# An antibody Fv on the strands and loops of a cupin

The surface that the binder covered combined an extended stretch near the target's N-terminus, a neighbouring patch rich in tryptophan and histidine, and several acidic side chains. The target was a cupin from Alphaproteobacteria, possibly a single domain of a larger protein, and the binder was an antibody Fv.

Target sequence: MSTKLDKKTSDLAAERKIASHKILLENDEMIVTHWVFKPGEQTGWHLHEMDYMPIQLSEGKLMFEFPDGSTNEIDYVPRTASIIKAPLEHNAINTSNMDVIALEIEFKK

Starting design: VH: DVQLQESGPGLVKPSQSLSLTCSVTGYSSSKALTLSWIRQFPGNKLEWMGYILGSGRITFNPSLKSRFSITRDTSKNQFFLKLNSVTTEDTATYYCTRVFGPTFELDFWGQGTSVTVSS VL: DIQLTQTTSSLSASLGDRVTISCRASQDVGDVLNWYQQKPDGTVKLLIYYTDRLHSGVPSRFTASGSGRDYSLAISNLEQEDIATYFCQQTQYFPFTFGGGTKLEIK

Predicted structure:
Amino acid sequence: MSTKLDKKTSDLAAERKIASHKILLENDEMIVTHWVFKPGEQTGWHLHEMDYMPIQLSEGKLMFEFPDGSTNEIDYVPRTASIIKAPLEHNAINTSNMDVIALEIEFKK
Amino acid sequence: DVQLQESGPGLVKPSQSLSLTCSVTGYSSSKALTLSWIRQFPGNKLEWMGYILGSGRITFNPSLKSRFSITRDTSKNQFFLKLNSVTTEDTATYYCTRVFGPTFELDFWGQGTSVTVSS
Amino acid sequence: DIQLTQTTSSLSASLGDRVTISCRASQDVGDVLNWYQQKPDGTVKLLIYYTDRLHSGVPSRFTASGSGRDYSLAISNLEQEDIATYFCQQTQYFPFTFGGGTKLEIK
Repeated sequence: MSTKLDKKTSDLAAERKIASHKILLENDEMIVTHWVFKPGEQTGWHLHEMDYMPIQLSEGKLMFEFPDGSTNEIDYVPRTASIIKAPLEHNAINTSNMDVIALEIEFKK
Repeated sequence: DVQLQESGPGLVKPSQSLSLTCSVTGYSSSKALTLSWIRQFPGNKLEWMGYILGSGRITFNPSLKSRFSITRDTSKNQFFLKLNSVTTEDTATYYCTRVFGPTFELDFWGQGTSVTVSS
Repeated sequence: DIQLTQTTSSLSASLGDRVTISCRASQDVGDVLNWYQQKPDGTVKLLIYYTDRLHSGVPSRFTASGSGRDYSLAISNLEQEDIATYFCQQTQYFPFTFGGGTKLEIK
């Protein structure tokens, strides 16, 4: 059932720097994390096990990669929020030439 | 609560392949889980080997080159390590661990299984 | 690869003492630094993640701090169960790397 990825694809992901992130708040209900992506930086491939709300704080672009090989590039517009349901496996990469800044609120319950 | 347990042969000959199993309990087989392998050499040095996501996508330590792979069997809640062409330098205790979120801390560890590579 | 140096490989203390274990990174790891406890039987548990955040179920006598390249774990009111080796780990950069460990003995 698992799909084995091309080794070159896995190597490229491991060579990108992970974007700076800081936990601003964590309690029994949520985790709030502030992300700053310099150009070319990524989250790394990861699994969201909790529903979450990304809030866009800057302009720029993030490209999302998904397990089926598809991608989705989002133009960041400040003060845009959305709700995303778990589970979600992806990687996010700053494909723009400017810093991309976001908040991420993960809901524990 | 998630529980992890490693199993496999304790002795492997040089140039052969090392195969280990990580069995997961306390976690629904329908839920995705990110699983990492860590090894600890004699002298206590720890090395991250790589992790596998629910899709089967692997991120791995380049130091292992093409020798290393992780696979899984979701029907049995099991994960597998394969390390090819082993040498005595691969002698270590091997741990499987759960990787949490985008911050990648290892919040649950198996008990570890000792592997000696010797002729 | 990021090297994490725990300059003290072994330390000995008395019950009730406070000890501090240091971890220095070869470059700034952006506060993405974790601490693990390995008991003598080989059992490993997460203590601290993201510099100073206490993992669920870990006693409050464990505290941690740091920034940039310099991080520390403090254990107060030492108890017999604190006999273990303590490792730092960074997950800011691939490959993820660990410190060499600090073995704590209680006399």

All structures and outcomes here came from computation, and none was measured in an experiment. Residues are numbered sequentially along each chain, with no antibody numbering scheme. Binder residues carry VH or VL, and residues without a chain label belong to the target. Each variant was built on the best design so far, called the baseline, and compared with it.

## The VH loops around Trp45

The first variant combined VH Gly54Leu in CDR-H2 with VH Phe100Tyr and VH Phe104Tyr in CDR-H3, and its predicted affinity was higher. VH Leu54 kept the glycine's backbone hydrogen bond to Glu89 and added nonpolar contact with Leu47 and Pro87. VH Tyr100 still lay against Met50 but now also hydrogen-bonded to Glu106. VH Tyr104 stayed against Ile18 and His46 while hydrogen-bonding to the backbone of Thr43, Gly44 and Trp45.

Tyrosine can suit a phenylalanine site with polar groups nearby, because it keeps the ring and adds a hydroxyl. No single mutation could be given the credit, and all three entered the baseline.

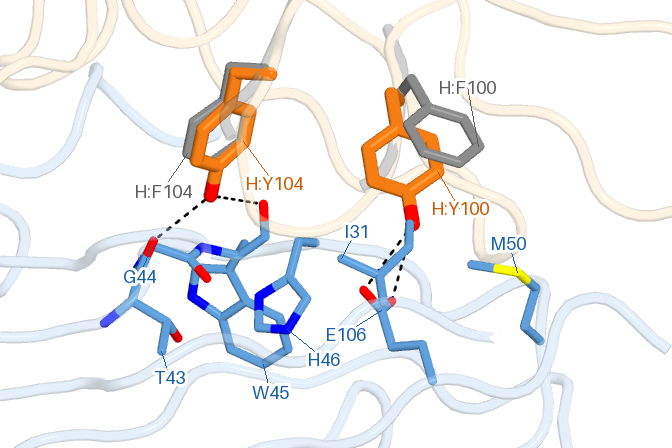
VH Phe104Tyr and VH Phe100Tyr are shown near Thr43 to His46, Met50 and Glu106, with old side chains in gray, new ones in orange and target residues in blue. Each close-up shows one of several predicted models, with close polar atoms joined by dashes; a bond that most other predictions lack is treated as absent in the text.

VH Ile58Thr and VH Thr59Tyr in CDR-H2, together with VH Tyr104Lys, brought a large predicted loss. VH Lys104 only grazed Thr43 and His46, giving up the tyrosine's packing and hydrogen bonds, and the bond from VH Tyr100 to Glu106 also disappeared. VH Thr58 remained marginal, while VH Tyr59 gained contact with Ala13, Ala14 and Trp45. The likeliest cost was exchanging a well-seated ring for a flexible, charged chain, though that change was not isolated. The baseline stayed as it was.

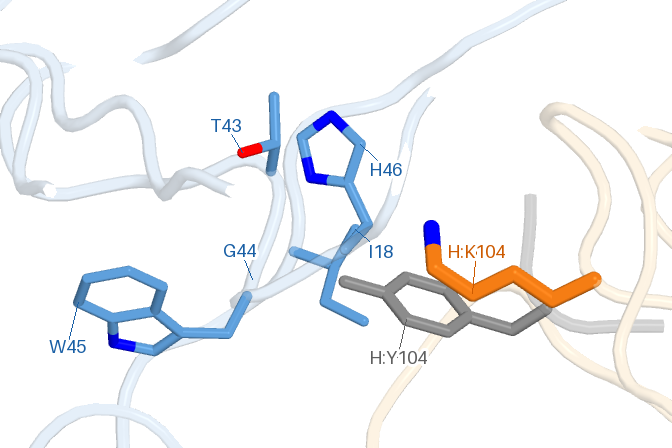
VH Tyr104Lys is shown with target Ile18 and Thr43 to His46.

## CDR-H1, CDR-H2 and the VL contact with Ile23

Pairing VH Ala32Asn in CDR-H1 with VL Tyr50Asp in CDR-L2 gave a predicted gain. VH Asn32 sat only loosely near Leu47, against which the alanine had packed. VL Asp50 gave up the tyrosine's packing on His21 and Lys22, but stayed against Ile23 and hydrogen-bonded to Lys22 and the Ile23 backbone. Nearby, VL Arg53 gained a bond to the Leu24 backbone, whereas VH Tyr100 lost its bond to Glu106. A smaller, acidic residue may have let CDR-L2 settle better along this lysine-bearing strand, but the contacts did not clearly explain the gain. Both mutations were carried forward.

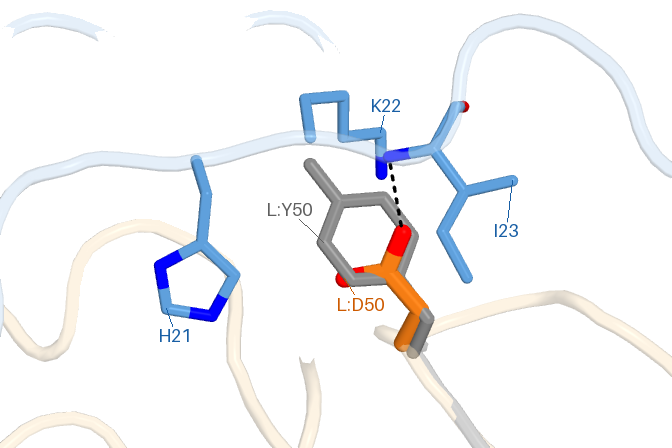
VL Tyr50Asp is shown beside target His21, Lys22 and Ile23.

With VH Leu53Val alone, in CDR-H2, predicted affinity was much lower. The leucine had rested against Trp45, His46 and Glu89, and valine retained only Glu89. Valine is also hydrophobic, but it is shorter and branches closer to the backbone, so it probably could not reach the two target rings. The leucine was kept.

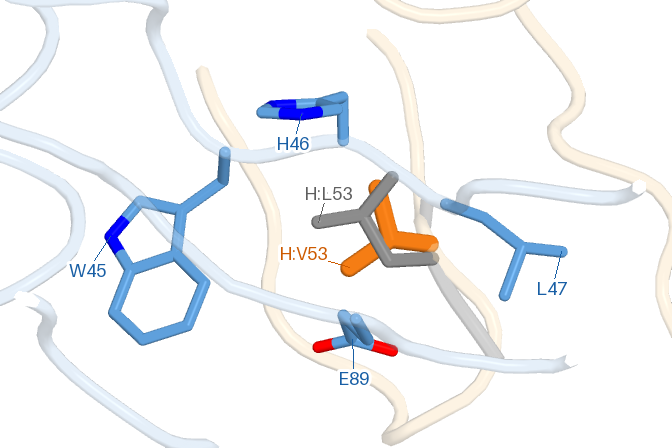
VH Leu53Val is shown with target Trp45, His46, Leu47 and Glu89.

The next variant carried VL Tyr49Asn in the framework, VL Arg53Thr in CDR-L2 and VL Phe94Gly in CDR-L3, and the predicted loss was large. VL Tyr49 had hydrogen-bonded to Glu26, VL Arg53 had bonded to the backbone of Ile23 and Leu24, and both had covered Ile23. Their shorter replacements hardly reached the strand. VL Gly94 lost the ring's contact with Ala13 and Ile18, along with a backbone hydrogen bond to Arg16. With two patches stripped at once, the cost could not be apportioned, and the variant was dropped.

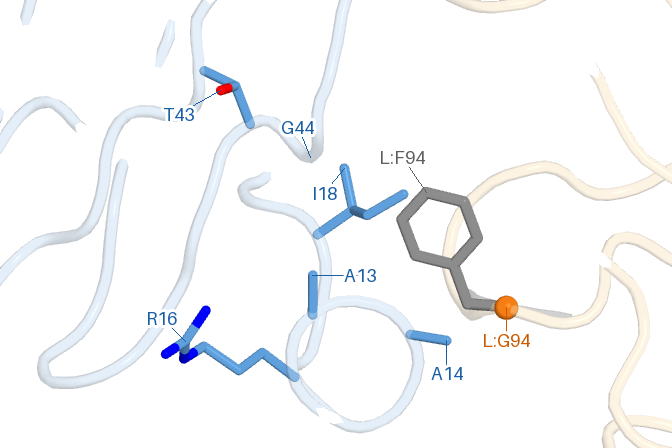
VL Phe94Gly is shown with target residues including Ala13, Ala14, Arg16 and Ile18.

VH Asn32Asp, VH Leu53Phe and VH Tyr100Arg together left predicted affinity about the same. VH Asp32 was as peripheral as the asparagine. VH Phe53 preserved contact with Trp45, His46 and Glu89, consistent with a need for reach at this position. VH Arg100 traded packing on Met50 for a salt bridge with Glu26, but also came close to the like charge of Lys108. These effects may have cancelled, and the baseline was unchanged.

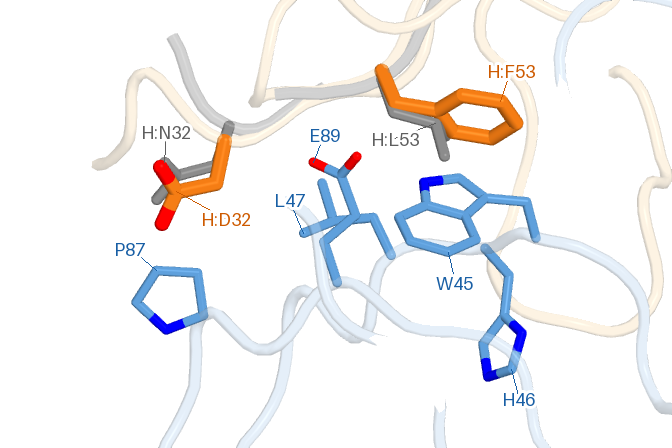
VH Leu53Phe and VH Asn32Asp are shown with target Trp45, His46, Leu47, Pro87 and Glu89.

## CDR-H3 and the loops flanking it

Predicted affinity was higher with the single CDR-H3 mutation VH Val99Ser. Neither side chain did more than brush Glu49, so the effect appeared indirect. VH Tyr100 recovered its hydrogen bond to Glu106, VH Thr103 came against Trp35, and VL Asp50 gained a bond to His21, although VH Phe60 lost contact with Ser10. Removing a branched side chain may have allowed the loop to sit more comfortably. The serine joined the baseline.

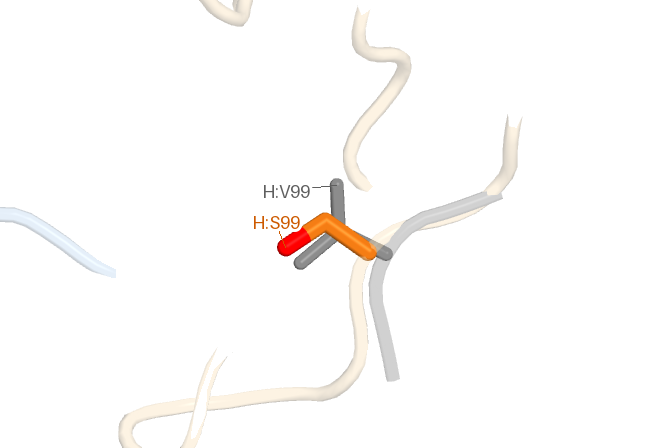
VH Val99Ser is shown, with no target residue close enough to be drawn.

A large predicted loss followed VH Thr59Val, VL Asp52Tyr and VL Phe96Ala. VH Val59 lost the threonine's close fit against Asp11 and Ala13. In CDR-L2, VL Tyr52 could not replace the aspartate's salt bridge with Lys22, and VL Asp50 loosened its hold on His21 and Lys22. In CDR-L3, VL Ala96 no longer reached Ile18. Any of these changes could have mattered, and none was kept.

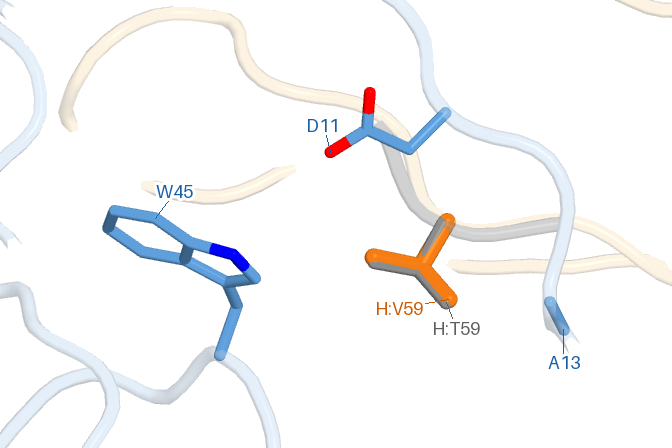
VH Thr59Val is shown with target Asp11, Ala13 and Trp45.

The combination of VH Tyr51Ile, VL Asp50Pro and VL Tyr93Gln had lower predicted affinity. VH Ile51, in CDR-H2, lacked the hydroxyl that could bond to the Trp45 backbone. VL Pro50 lay against His21 and Ile23 but lost the aspartate's hydrogen bonds, and VL Gln93, in CDR-L3, gave up close packing on Lys17. New packing elsewhere apparently did not make up for these losses, so the baseline stood.

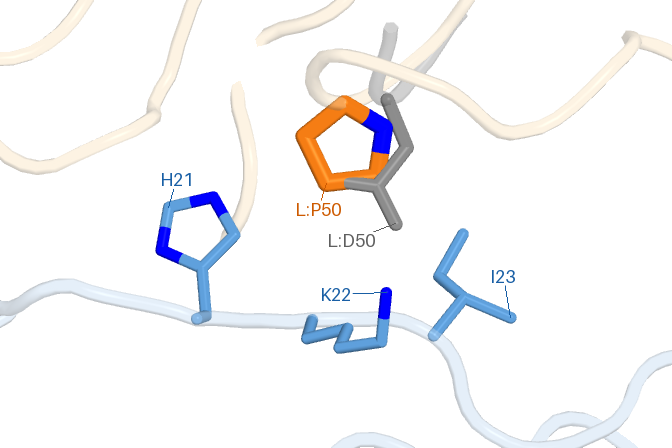
VL Asp50Pro is shown beside target His21, Lys22 and Ile23.

## CDR-H2 and the sides of the site

For VH Leu53Tyr, VH Arg57Gly and VH Ile58Leu, all in CDR-H2, predicted affinity was far lower. VH Tyr53 touched Thr9, Trp45 and Glu89 but missed His46, as valine had. VH Gly57 removed the long side chain that had lain against Thr9 and Trp45, and the backbone hydrogen bond at VH position 58 shifted from Asp11 to Ser10. A poorer fit around Trp45 and His46 was a plausible cause, though the tyrosine could not be blamed alone. The variant was set aside.

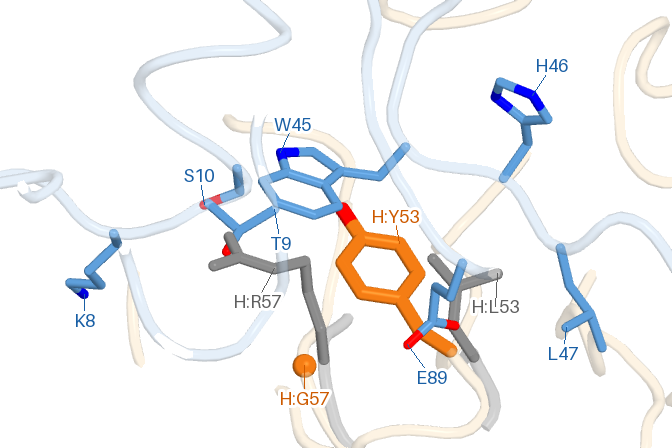
VH Leu53Tyr and VH Arg57Gly are shown with target residues including Thr9, Trp45, His46 and Glu89.

VH Tyr100Met made little difference to predicted affinity. The tyrosine had packed against Ile31 and Met50 and hydrogen-bonded to Glu106, while methionine made no lasting contact. Together with the arginine variant, this suggested that even a well-connected residue could contribute little overall. The tyrosine stayed in the baseline.

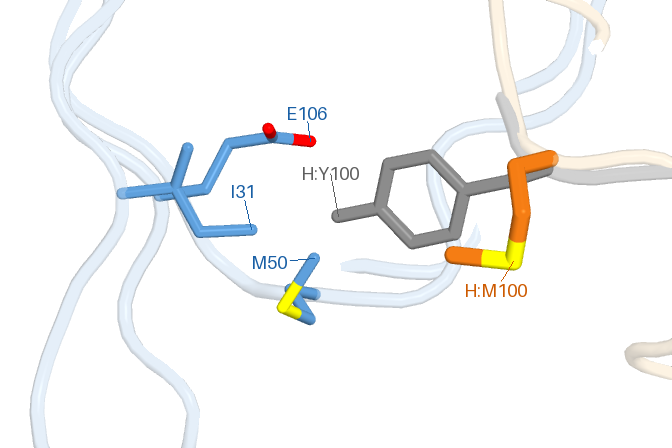
VH Tyr100Met is shown with target Ile31, Met50 and Glu106.

Predicted affinity held roughly level with VH Leu54Trp. Tryptophan covered Leu47 and Pro87 as leucine had, and the backbone bond to Glu89 persisted. The extra bulk seemed to fit without finding new partners, and it was not adopted.

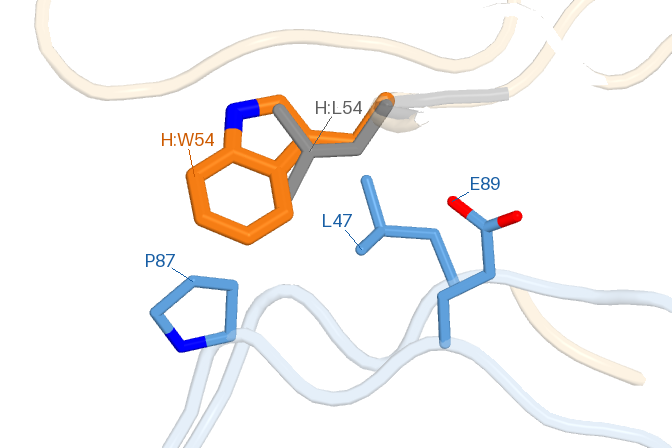
VH Leu54Trp is shown with target Leu47, Pro87 and Glu89.

VH Arg57Ser with VL Pro95Val, in CDR-L3, produced a predicted loss. The serine was too short to lie against Thr9 and Trp45, and VH Tyr104 lost its bond to the Gly44 backbone. VL Pro95 had scarcely touched the target, but it may have shaped its loop. Both variants that shortened VH Arg57 fared worse, hinting that its length mattered, although each carried other mutations. Neither mutation was retained.

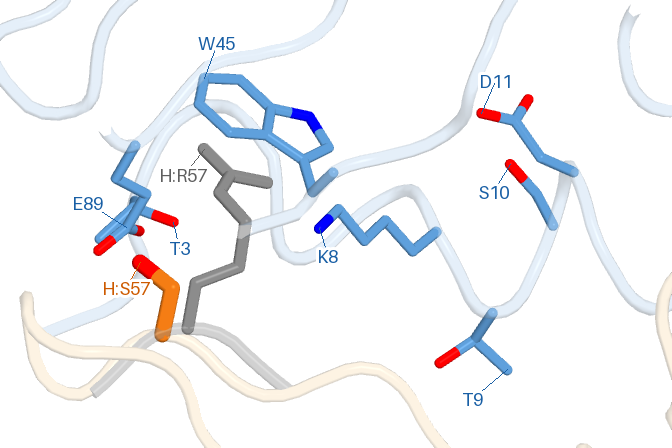
VH Arg57Ser is shown with target residues including Thr9, Trp45 and Glu89.

The CDR-L2 mutation VL Asp52Glu gave no clear predicted gain or loss. The salt bridge with Lys22 survived, probably because a flexible lysine can meet a carboxylate at either length. The baseline kept the aspartate.

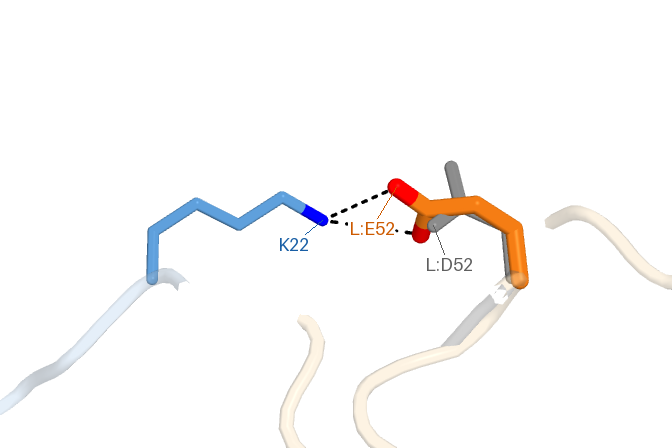
VL Asp52Glu is shown with target Lys22.

## The target's N-terminal stretch

With VH Ile58Asn, predicted affinity was essentially unchanged. The isoleucine's contact with Ser10 and its backbone bond to Asp11 both disappeared, which suggested that neither was essential. The asparagine was not carried forward.

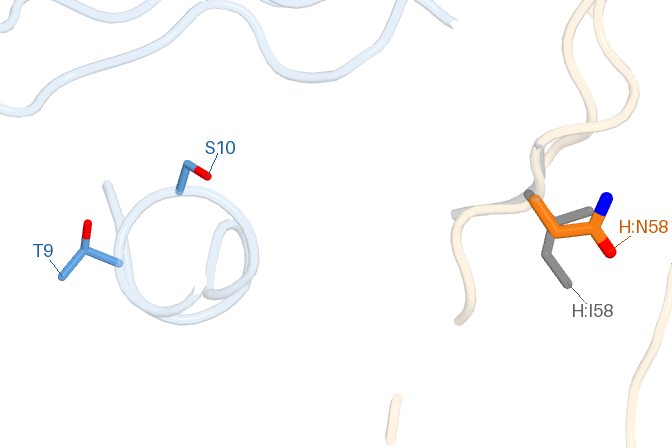
VH Ile58Asn is shown near target Thr9 and Ser10.

Combining VH Phe60Ile in CDR-H2 with VL Phe94Gly caused a large predicted loss. VH Phe60 had packed against Asp11 and Leu12 and paired its backbone with Asp11 and Ala13, none of which isoleucine maintained. VL Gly94 lost close contact with Ala13, Ile18 and Gly44, as well as the bond to Arg16. VH Pro102 also moved from Trp35 and His46 toward His21, Ile23 and Thr33. The two rings may have held this stretch in place for backbone pairing, since those bonds vanished with them. Both phenylalanines were kept.

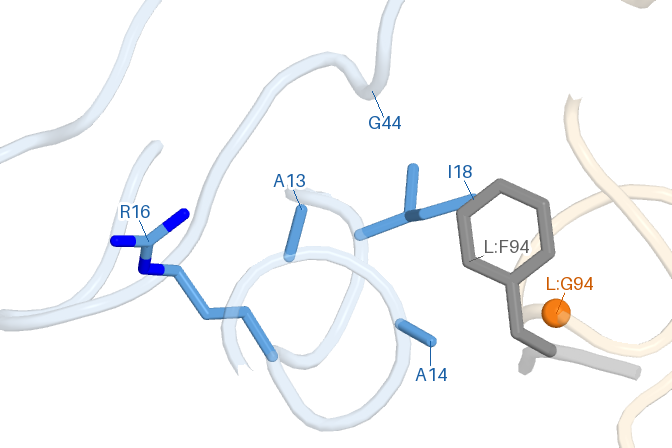
VL Phe94Gly is shown with target Ala13, Ala14, Arg16, Ile18 and Gly44.

Predicted affinity was much lower for VH Thr34Trp in CDR-H1, VH Phe60Val and VL Gln92Tyr in CDR-L3. The complex could not be modelled with confidence, so the new contacts were unknown. In the baseline, VH Thr34 had sat loosely near Leu47 and Glu49, VH Phe60 had held Asp11 to Ala13, and VL Gln92 had hydrogen-bonded to the Ile18 backbone. Crowding by the new rings and loss of the old contacts were both possible causes. The baseline remained in place.

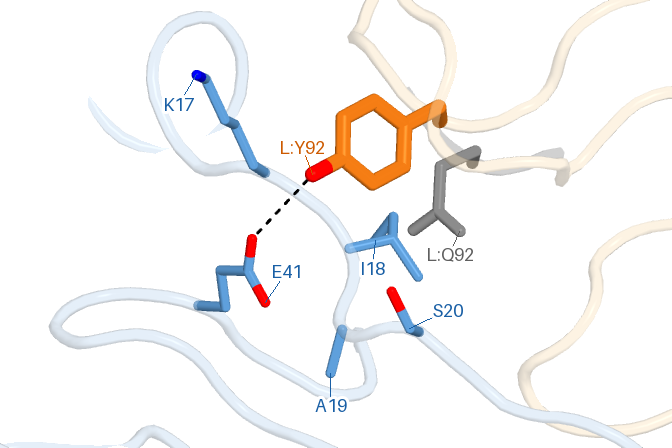
VL Gln92Tyr is shown with target Lys17, Ile18, Ala19, Ser20 and Glu41.

VH Ile58Tyr left predicted affinity about where it was. The tyrosine only skimmed Ser10, and VL Arg53 lost its bond to the Leu24 backbone. Like the asparagine, it suggested a tolerant position, making VH position 58 a less likely source of the earlier losses with threonine and leucine. The isoleucine stayed.

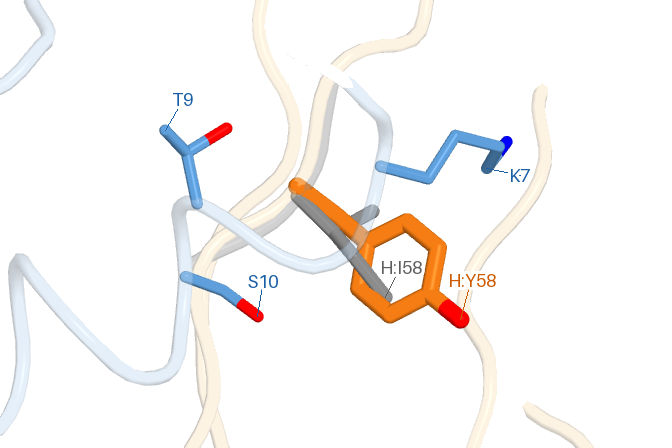
VH Ile58Tyr is shown near target Lys7, Thr9 and Ser10.

## What the target wants from a binder

The best design carried VH Ala32Asn, VH Gly54Leu, VH Val99Ser, VH Phe100Tyr, VH Phe104Tyr and VL Tyr50Asp. Its predicted affinity was much higher than that of the starting design, and its interface was modelled with confidence.

Final design: VH: DVQLQESGPGLVKPSQSLSLTCSVTGYSSSKNLTLSWIRQFPGNKLEWMGYILLSGRITFNPSLKSRFSITRDTSKNQFFLKLNSVTTEDTATYYCTRSYGPTYELDFWGQGTSVTVSS VL: DIQLTQTTSSLSASLGDRVTISCRASQDVGDVLNWYQQKPDGTVKLLIYDTDRLHSGVPSRFTASGSGRDYSLAISNLEQEDIATYFCQQTQYFPFTFGGGTKLEIK

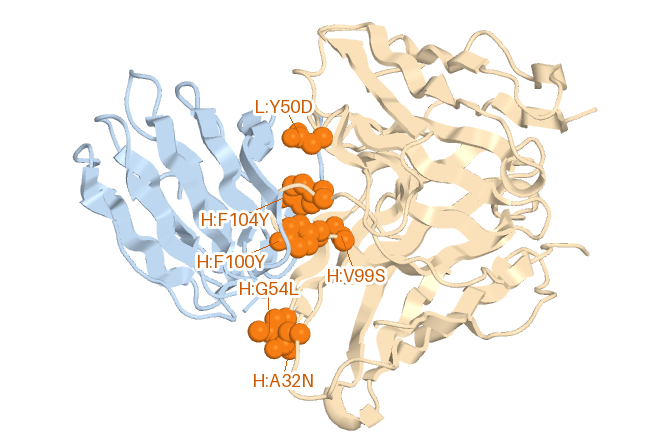
The whole final complex is shown with the target in pale blue, the binder in pale orange and the side chains that differ from the start as orange spheres.

Around Trp45 and His46, the predictions favored a hydrophobic residue at VH position 53 that reached both rings, either leucine or, in one combination, phenylalanine. They also favored VH Tyr104 and VH Tyr51 bonding to the target backbone, the long VH Arg57 lying against Trp45, and leucine or tryptophan at VH position 54 covering Leu47 and Pro87. Serine was preferred to valine at VH position 99.

From Asp11 to Ile18, the favored designs kept the aromatic VH Phe60, VL Phe94 and VL Phe96. From His21 to Glu26, they kept VL Tyr49, VL Asp50 and VL Arg53 for hydrogen bonding and packing, with either acidic residue at VL position 52 facing Lys22. Most of these preferences came from combined mutations and were less certain than those tested singly.

VH positions 58 and 100 tolerated quite different side chains. The changes to avoid, according to the predictions, were shortening VH Leu53, putting lysine in place of VH Tyr104, removing the acid opposite Lys22, and trimming the long or aromatic side chains that lay against the target's N-terminal stretch and Trp45.